Shaping a nanobody against a STAS domain protein

Our starting design is a nanobody that has no settled place on its target: the modelling cannot say with confidence how it sits. The target is a STAS domain-containing protein from Enterobacterales, possibly just one domain of it.

Target: MSDQLRWELKAEQLCLIGELERETLLPLWQQRELVMERVESIDVSALERVDSGGLALLVHLRQIAIRHGRKPRFTGINDKLNSLIALYNLQKIISSSD

Starting nanobody: QVQLVESGGGSVQAGGSLRLSCAASGVTSSIRAMGWFRQAPGKQREFVAAIRIGSGSTYYADSVKGRFTITRDNAKNTMYLQMDSLKPEDTAVYYCNALTEDGSGRLDVYWGQGTQVTVSS

Predicted structure:
Amino acid sequence: MSDQLRWELKAEQLCLIGELERETLLPLWQQRELVMERVESIDVSALERVDSGGLALLVHLRQIAIRHGRKPRFTGINDKLNSLIALYNLQKIISSSD
Amino acid sequence: QVQLVESGGGSVQAGGSLRLSCAASGVTSSIRAMGWFRQAPGKQREFVAAIRIGSGSTYYADSVKGRFTITRDNAKNTMYLQMDSLKPEDTAVYYCNALTEDGSGRLDVYWGQGTQVTVSS
């Protein structure tokens, strides 16, 4: 099933699980302000697929955290996701070292 | 599906040049970007350069800016990496990849098998 995105909020870490694509992202998008209220880091290690809509959502989640005075880190970026981030010229935005 | 074949690797003295090629075949009309990554022994694979299909926009890792140039021959579906002023720290297996988007918008990344570049001091 290609329509599954789940997330878990463990303390100040948001864990994203499954497929983060334009067909699956709407529930998280609709709740993004509430979900990101206290998030310090975003763990993407359990994402299986990401499309361009999913990458845009990650950028938006980062911006929400910045509005709350934070600079969240992305953790668990695998080789495939790293190549997508690089090929979209987003390495300065979606980074594990900020 | 897309298949990628790298060529042009080899050994060179520091300060020398090499030109890598990456030929794409298969459903090449689905390709939206192509790039080069490299992996030295014991290290994670790292980004080197990329080119967007259509716009032709290019991006480079800071460590290679001014020394490496990525280009693409639209007619041949072949991407090149011109590597000048090579340093021993450029020694790695170089992989090309391609970002594809199918008719439903699904993104995939395809990799070549890699080509060894060795730079001797």

Every structure and every verdict on binding here is computed, and none is measured. Residues are numbered sequentially along each chain, not by an antibody scheme. Each step alters the baseline, the best design so far, in its binding loops: CDR1, CDR2 or CDR3.

Step 1. Briefly, what does A50S/G105K/D108Y do to binding? Prediction: it impairs it. The binder gains a hydroxyl in CDR2, while CDR3 becomes bulkier and more positive. Neither version is placed reliably, so no contact explains the decline, and we keep the starting design.

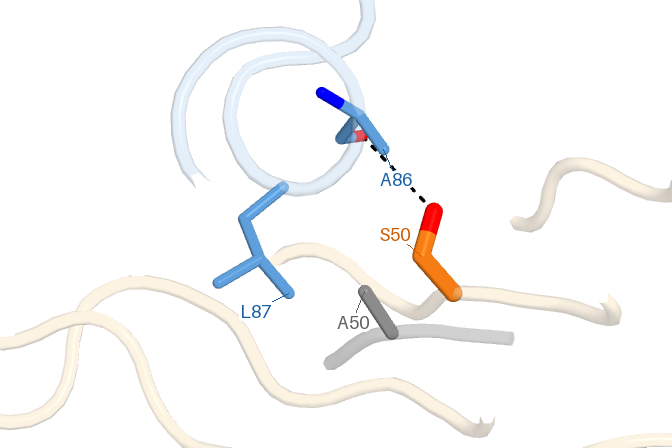
Binder swap A50S near target A86 and L87, with the old side chain gray, the new one orange and target residues blue. Here and below, any dashes link polar atoms that lie close in one sampled model; the text goes by what most predictions agree on, which may be fewer bonds.

Step 2. Should the L107Y variant bind worse than the baseline? Prediction: yes, worse. A CDR3 leucine becomes a larger aromatic residue with a polar tip. The binder's position remains uncertain, leaving the cause unknown, and the swap is dropped.

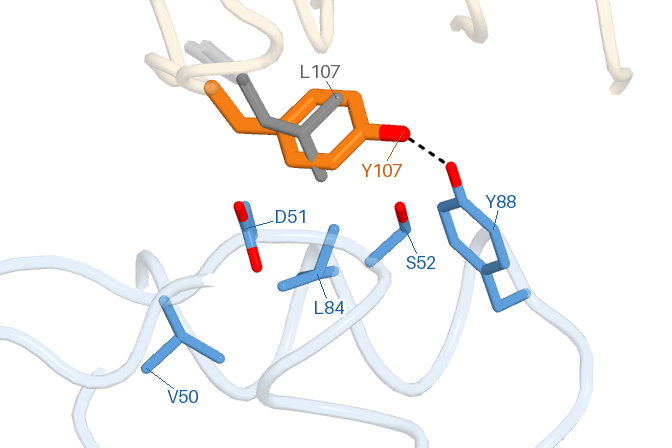
Binder swap L107Y with target V50, D51, S52, L84 and Y88.

Step 3. If we make Y59R/L107T/D108Y, do we lose affinity? Prediction: yes, modelled affinity falls. Adding arginine to CDR2 and removing aspartate from CDR3 makes the binder more positive, while threonine shortens position 107. With no dependable interface to inspect, we cannot single out a culprit.

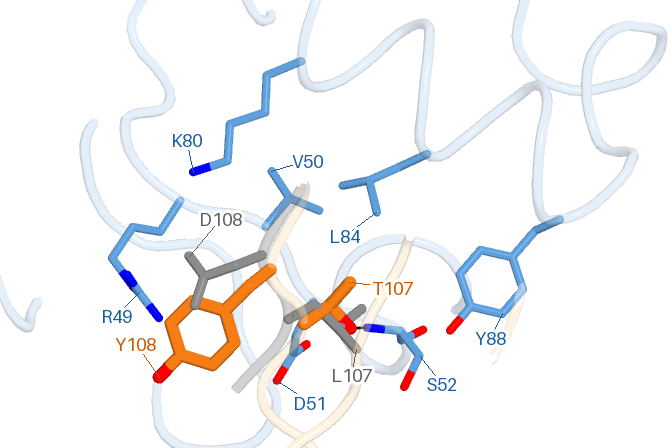
Binder swaps L107T/D108Y with target R49, D51, S52, K80 and Y88.

Step 4. Would S104K/L107H compromise the binder's hold on the target? Prediction: yes, it likely would. CDR3 takes on a long, positive side chain and trades a greasy one for a polar ring. Neither design docks convincingly, and the baseline stands.

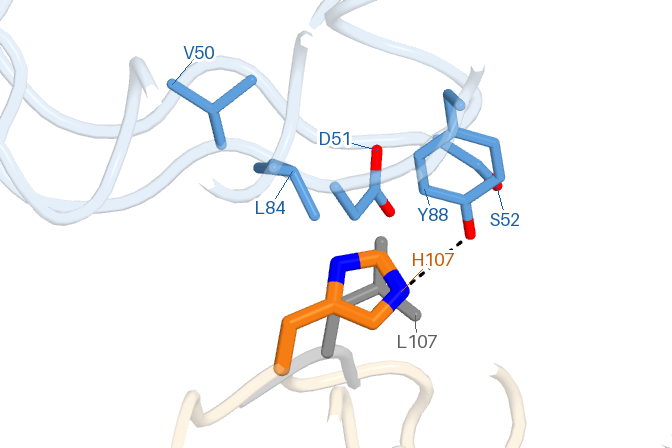
Binder swap L107H with target D51, S52, L84 and Y88.

Step 5. Would G35A make the binder better? Prediction: probably not; it looks worse. The swap adds just a methyl group at the end of CDR1. Glycine often occupies places with little spare room, but without a trustworthy structure that explanation is only a guess.

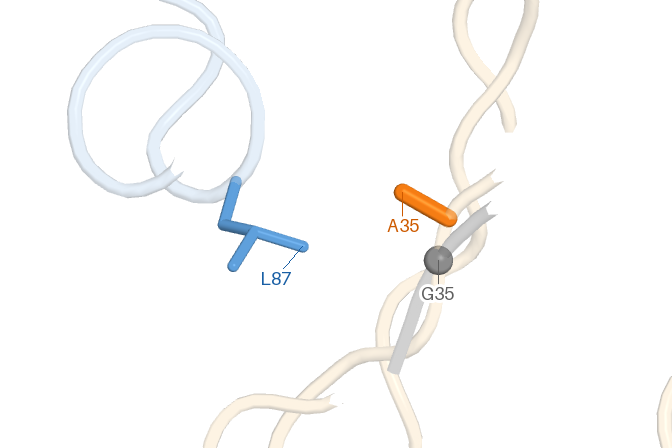
Binder swap G35A with target L87.

Step 6. How does A33W/R52E leave binding? Prediction: weaker. A large indole ring enters CDR1, and a CDR2 charge flips from positive to negative. There are no reliable contacts to compare, and neither swap is kept.

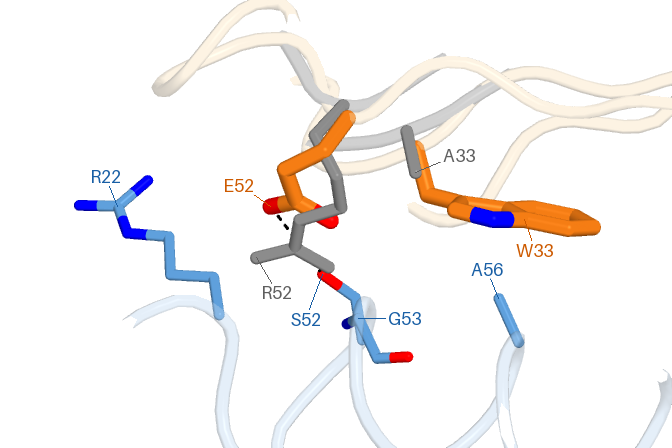
Binder swaps A33W/R52E, the old binder laid onto the new pose, with target R22, S52, G53 and A56.

Step 7. Should we expect G105L to bind less well than the baseline? Prediction: yes, less well. Leucine restricts a backbone more than glycine does, which might deny CDR3 a useful bend, though the placement is too uncertain to tell.

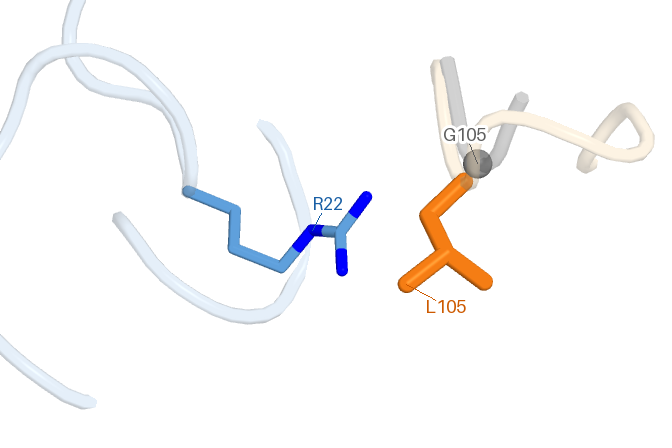
Binder swap G105L with target R22.

Step 8. Does making L99N/L107Y cost us affinity? Prediction: yes, affinity is expected to drop. CDR3 gives up leucines for a small amide and a phenol, and its contacts remain unresolved. Since L107Y is unfavorable alone, we learn little about asparagine at 99.

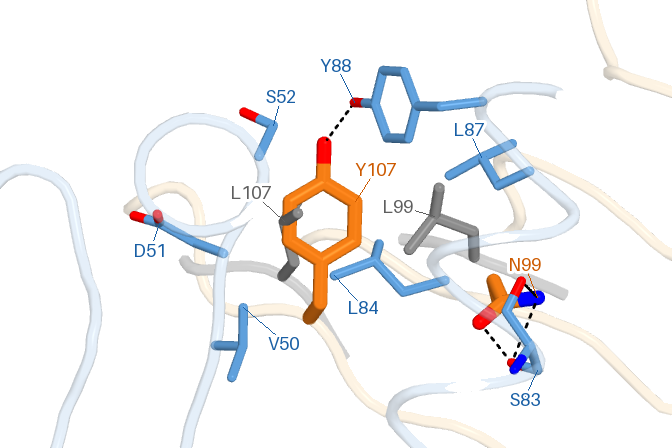
Binder swaps L99N/L107Y with target D51, S52, S83, L84, L87 and Y88.

Step 9. Is G35H/N97Q/R106K likely to loosen the binder's grip? Prediction: yes, it probably does. The CDR3 swaps are conservative, whereas histidine puts a ring where CDR1 has no side chain. No credible binding arrangement emerges to separate their effects, so the starting design remains our baseline.

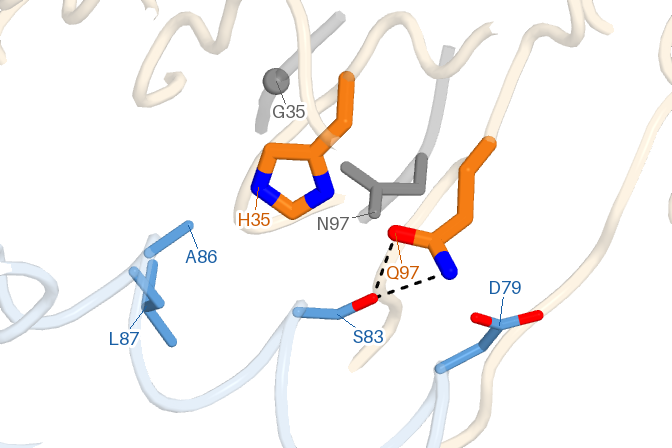
Binder swaps G35H/N97Q with target D79, S83, A86 and L87.

Step 10. Would S104R give us a better binder? Prediction: probably, yes. The nanobody now takes a definite position on the target, and this lone CDR3 swap earns the credit. Yet R104 only grazes target E23. Attraction between opposite charges may help, but so faint a contact hardly explains the result. We carry R104 into the new baseline.

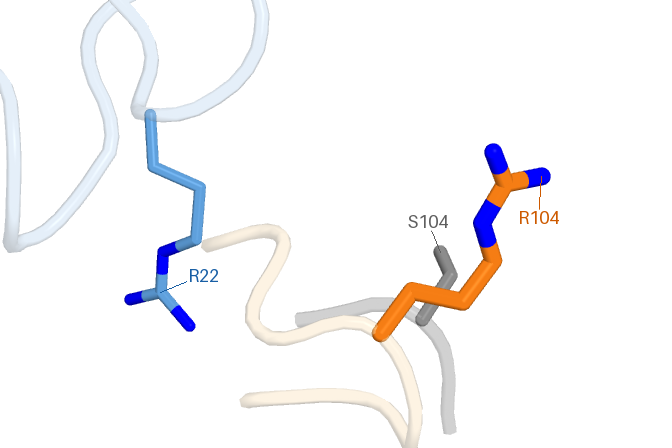
Binder swap S104R with target R22.

Step 11. Briefly, G35D/V109I and binding? Prediction: it is badly impaired. In the baseline, binder G35 brushes target L87, and binder V109 rests against the target's helical residues S83 and L84. With the swaps, the defined placement is gone. An acid may be poorly accommodated beside leucine, or isoleucine may crowd the helix. Alanine and histidine at 35 also appear in poorer designs, which suggests limited room there.

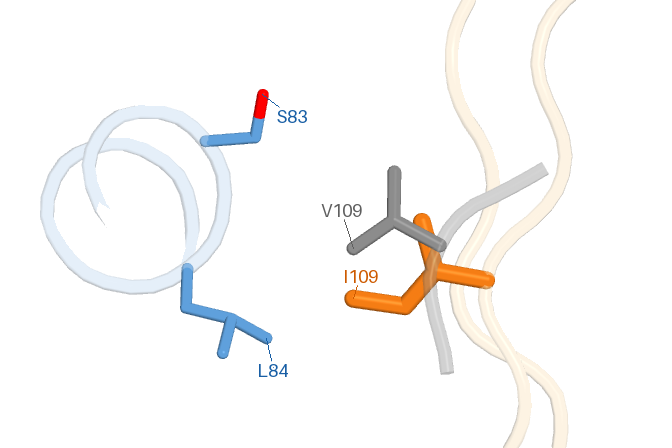
Binder swap V109I, the variant laid onto the earlier design's pose, with target S83 and L84.

Step 12. Should R52I/R104S bind worse than the baseline? Prediction: yes, far worse. Binder R52 lightly contacts target L87 and Y88, and binder R104 skims target E23; without these arginines, the nanobody can no longer be placed reliably. Undoing step 10 could be enough to cause that, so we cannot judge isoleucine at 52 separately. The baseline is unchanged.

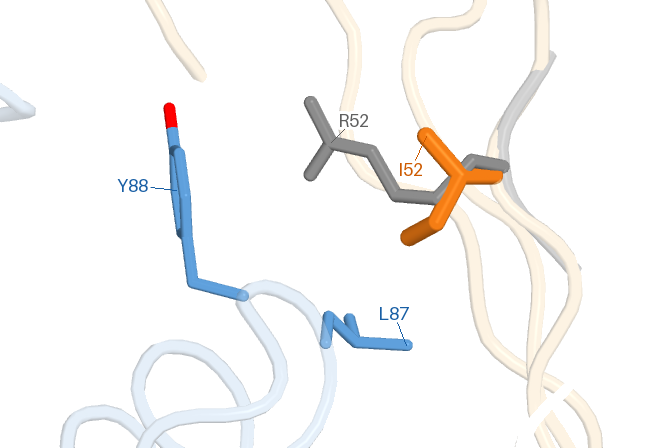
Binder swap R52I, the variant laid onto the earlier design's pose, with target L87 and Y88.

Step 13. If we make Y59N/L107E, do we lose affinity? Prediction: no, the computed gain is large. In CDR2, N59 keeps the tyrosine's contact with target N89 and adds a hydrogen bond to the backbone of target A86. In CDR3, L107 simply lies against target D51, L84 and Y88. Its replacement, E107, stays against D51, hydrogen-bonds to target Y88 and to the side chain and backbone of target S52, and uses its own backbone to bond with target R49. This patch seems to reward a well-placed hydrogen-bond acceptor, even with an acid nearby. Meanwhile, binder D108 moves its salt bridge from target K80 to R49, and binder K65 comes near the like-charged target K92. Both swaps enter the baseline, and we cannot divide the credit.

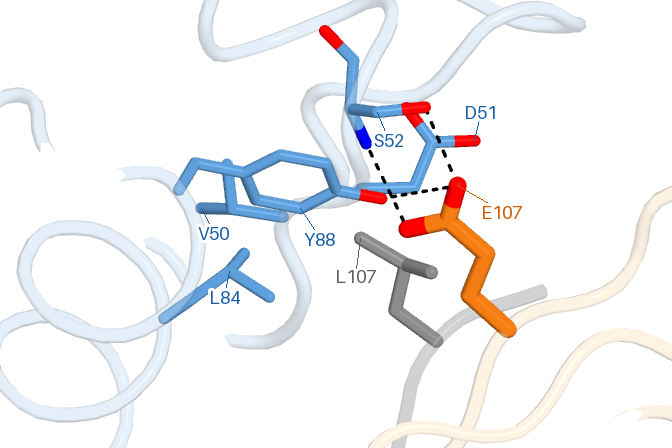
Binder swap L107E with target V50, D51, S52, L84 and Y88.

Step 14. Would N59Y/R106F compromise the hold on the target? Prediction: yes, probably severely. Tyrosine at binder position 59 still meets target N89 but forfeits the bond to the A86 backbone. Binder F106 leans on target R49, removing a repulsion between arginines but also the salt bridge from R106 to target E21. Binder A50 and N97 lose their packing against target L87 as well. These losses plausibly outweigh the bridge that binder D108 regains with target K80, and we discard the pair.

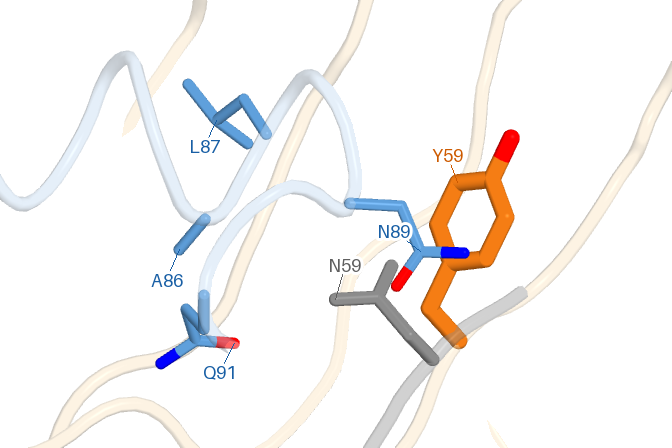
Binder swap N59Y with target A86, L87, N89 and Q91.

Step 15. Would A33G/L99W make the binder better? Prediction: probably, yes. In CDR3, L99 contacts target L84 and Y88, whereas W99 spreads along the target helix over K80, L84 and L87 and hydrogen-bonds to S83. Tryptophan offers a broad nonpolar face and a ring NH, which appears to suit this mixed surface. Binder position 33 only brushes target L87 either way, though glycine might make room for the ring. Elsewhere, framework R45 reaches target D79, while hydrogen bonds from binder R52 to the target L87 backbone and from binder E107 to target Y88 disappear. The swaps go forward together.

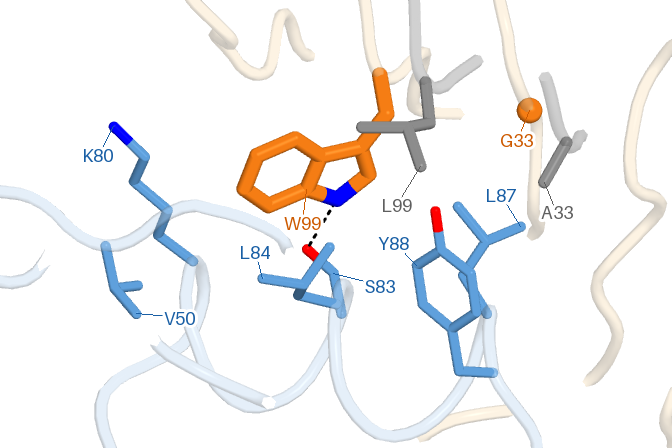
Binder swaps A33G/L99W with target K80, S83, L84, L87 and Y88.

Step 16. In short, what does R32E/R52L/V109A do to binding? Prediction: it improves it. Binder R32 has no consistent partner, while E32 just reaches target Y88. Binder L52 covers target L87 and Y88 as the arginine does, and A109 preserves the valine's contact with target K80. Leucine may suit its hydrophobic neighbors better than a charged residue, and binder R106 gains a salt bridge to target E19. The contacts change too little to identify the decisive swap, and all three join the baseline.

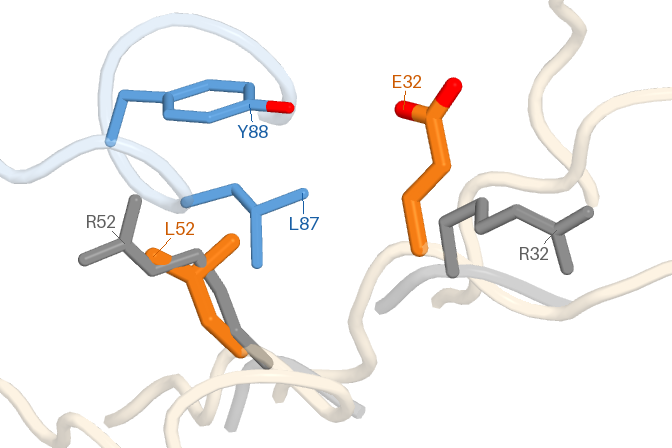
Binder swaps R32E/R52L with target L87 and Y88.

Step 17. Should the R106Y/E107S variant bind more weakly than the baseline? Prediction: yes, more weakly. Binder Y106 still lies against target R49 but cannot replace the arginine's salt bridges to target E19 and E21. Binder S107 retains the backbone bond to R49, yet loses the glutamate's hydrogen bonds to target S52 and the salt bridge it by now makes with target R22. Relief from like charges near target R49 and D51 apparently does not repay those losses, so the baseline stays.

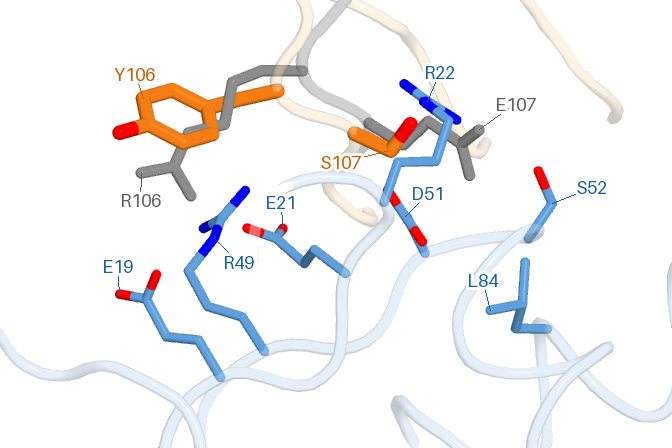
Binder swaps R106Y/E107S with target E19, E21, R22, R49, D51 and S52.

Step 18. Do we give up affinity with M34S/W99L? Prediction: yes, modelled affinity falls sharply. In the baseline, binder W99 spans target K80, S83, L84 and L87, while binder M34 scarcely reaches L87. The variant has no dependable position at all. Losing the indole is a plausible cause, but earlier baselines dock with L99. Leucine may serve less well now that 33 is glycine, or serine may unsettle position 34, which usually faces the nanobody's core. We keep neither swap.

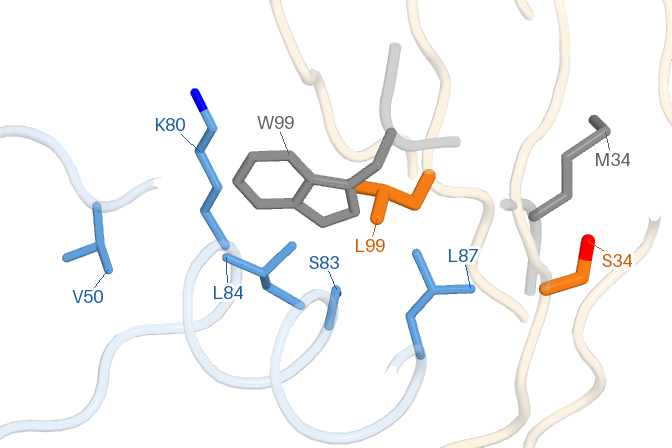
Binder swaps M34S/W99L with target V50, K80, S83, L84 and L87.

Step 19. Is I51T/R106G likely to weaken the binder's hold? Prediction: yes, it likely is. Binder position 51 stays at the fringe of target L87. G106 loses the salt bridges to target E19 and E21 and hardly meets R49. Its neighbors suffer too: E107 no longer nestles against target S52, and D108 loses its bridge to R49, although binder D102 picks one up. This suggests that the arginine also helps position the loop. The baseline holds.

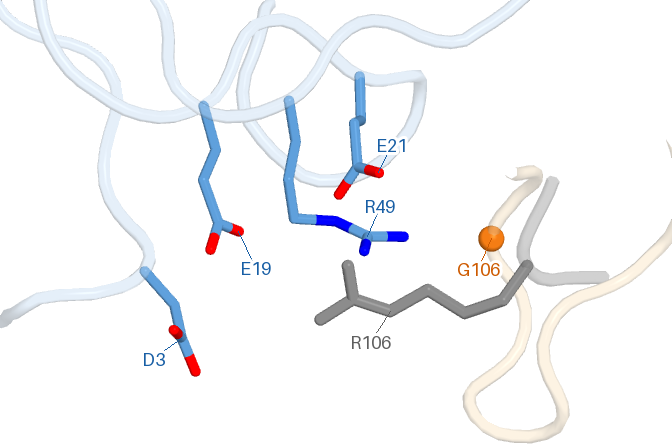
Binder swap R106G with target D3, E19, E21 and R49.

The best design overall is the one from step 16, carrying R32E/A33G/R52L/Y59N/L99W/S104R/L107E/V109A. It is predicted to bind far better than the start, and its interface is modelled with confidence.

Final nanobody: QVQLVESGGGSVQAGGSLRLSCAASGVTSSIEGMGWFRQAPGKQREFVAAILIGSGSTNYADSVKGRFTITRDNAKNTMYLQMDSLKPEDTAVYYCNAWTEDGRGREDAYWGQGTQVTVSS

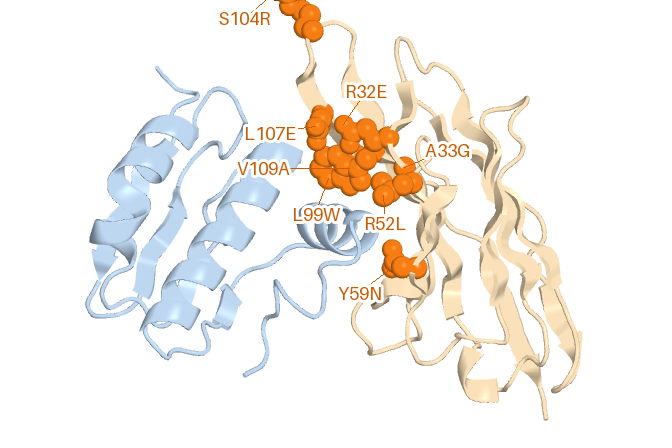
The whole final complex, with the target pale blue, the binder pale orange and side chains that differ from the start as orange spheres.

So what does this target want? Along its largely helical stretch from D79 to Y88, the predictions favor nonpolar cover with well-placed hydrogen bonds. On the binder, that means a broad tryptophan at 99, alanine at 50 and leucine at 52 over target L87, and asparagine at 59 to reach the target backbone. Framework F37, R45, F47 and W111 complete this face, along with the small A109 in CDR3.

At the target's charged loops, the predictions favor complementary charges in CDR3: binder R106 for target E19 and E21, binder E107 for target R22 and the polar S52, and binder D108 for target R49 and the nearby helical K80. They also favor arginine at 104, the only gain traced to a single swap, although its contacts leave the reason unclear.

The predictions argue against enlarging binder G35, putting tyrosine at 107, stripping the charges from 106 to 108, or returning 59 and 99 to their starting residues. Most of those warnings come from swaps made together, so they apply more firmly to the combinations than to any one residue.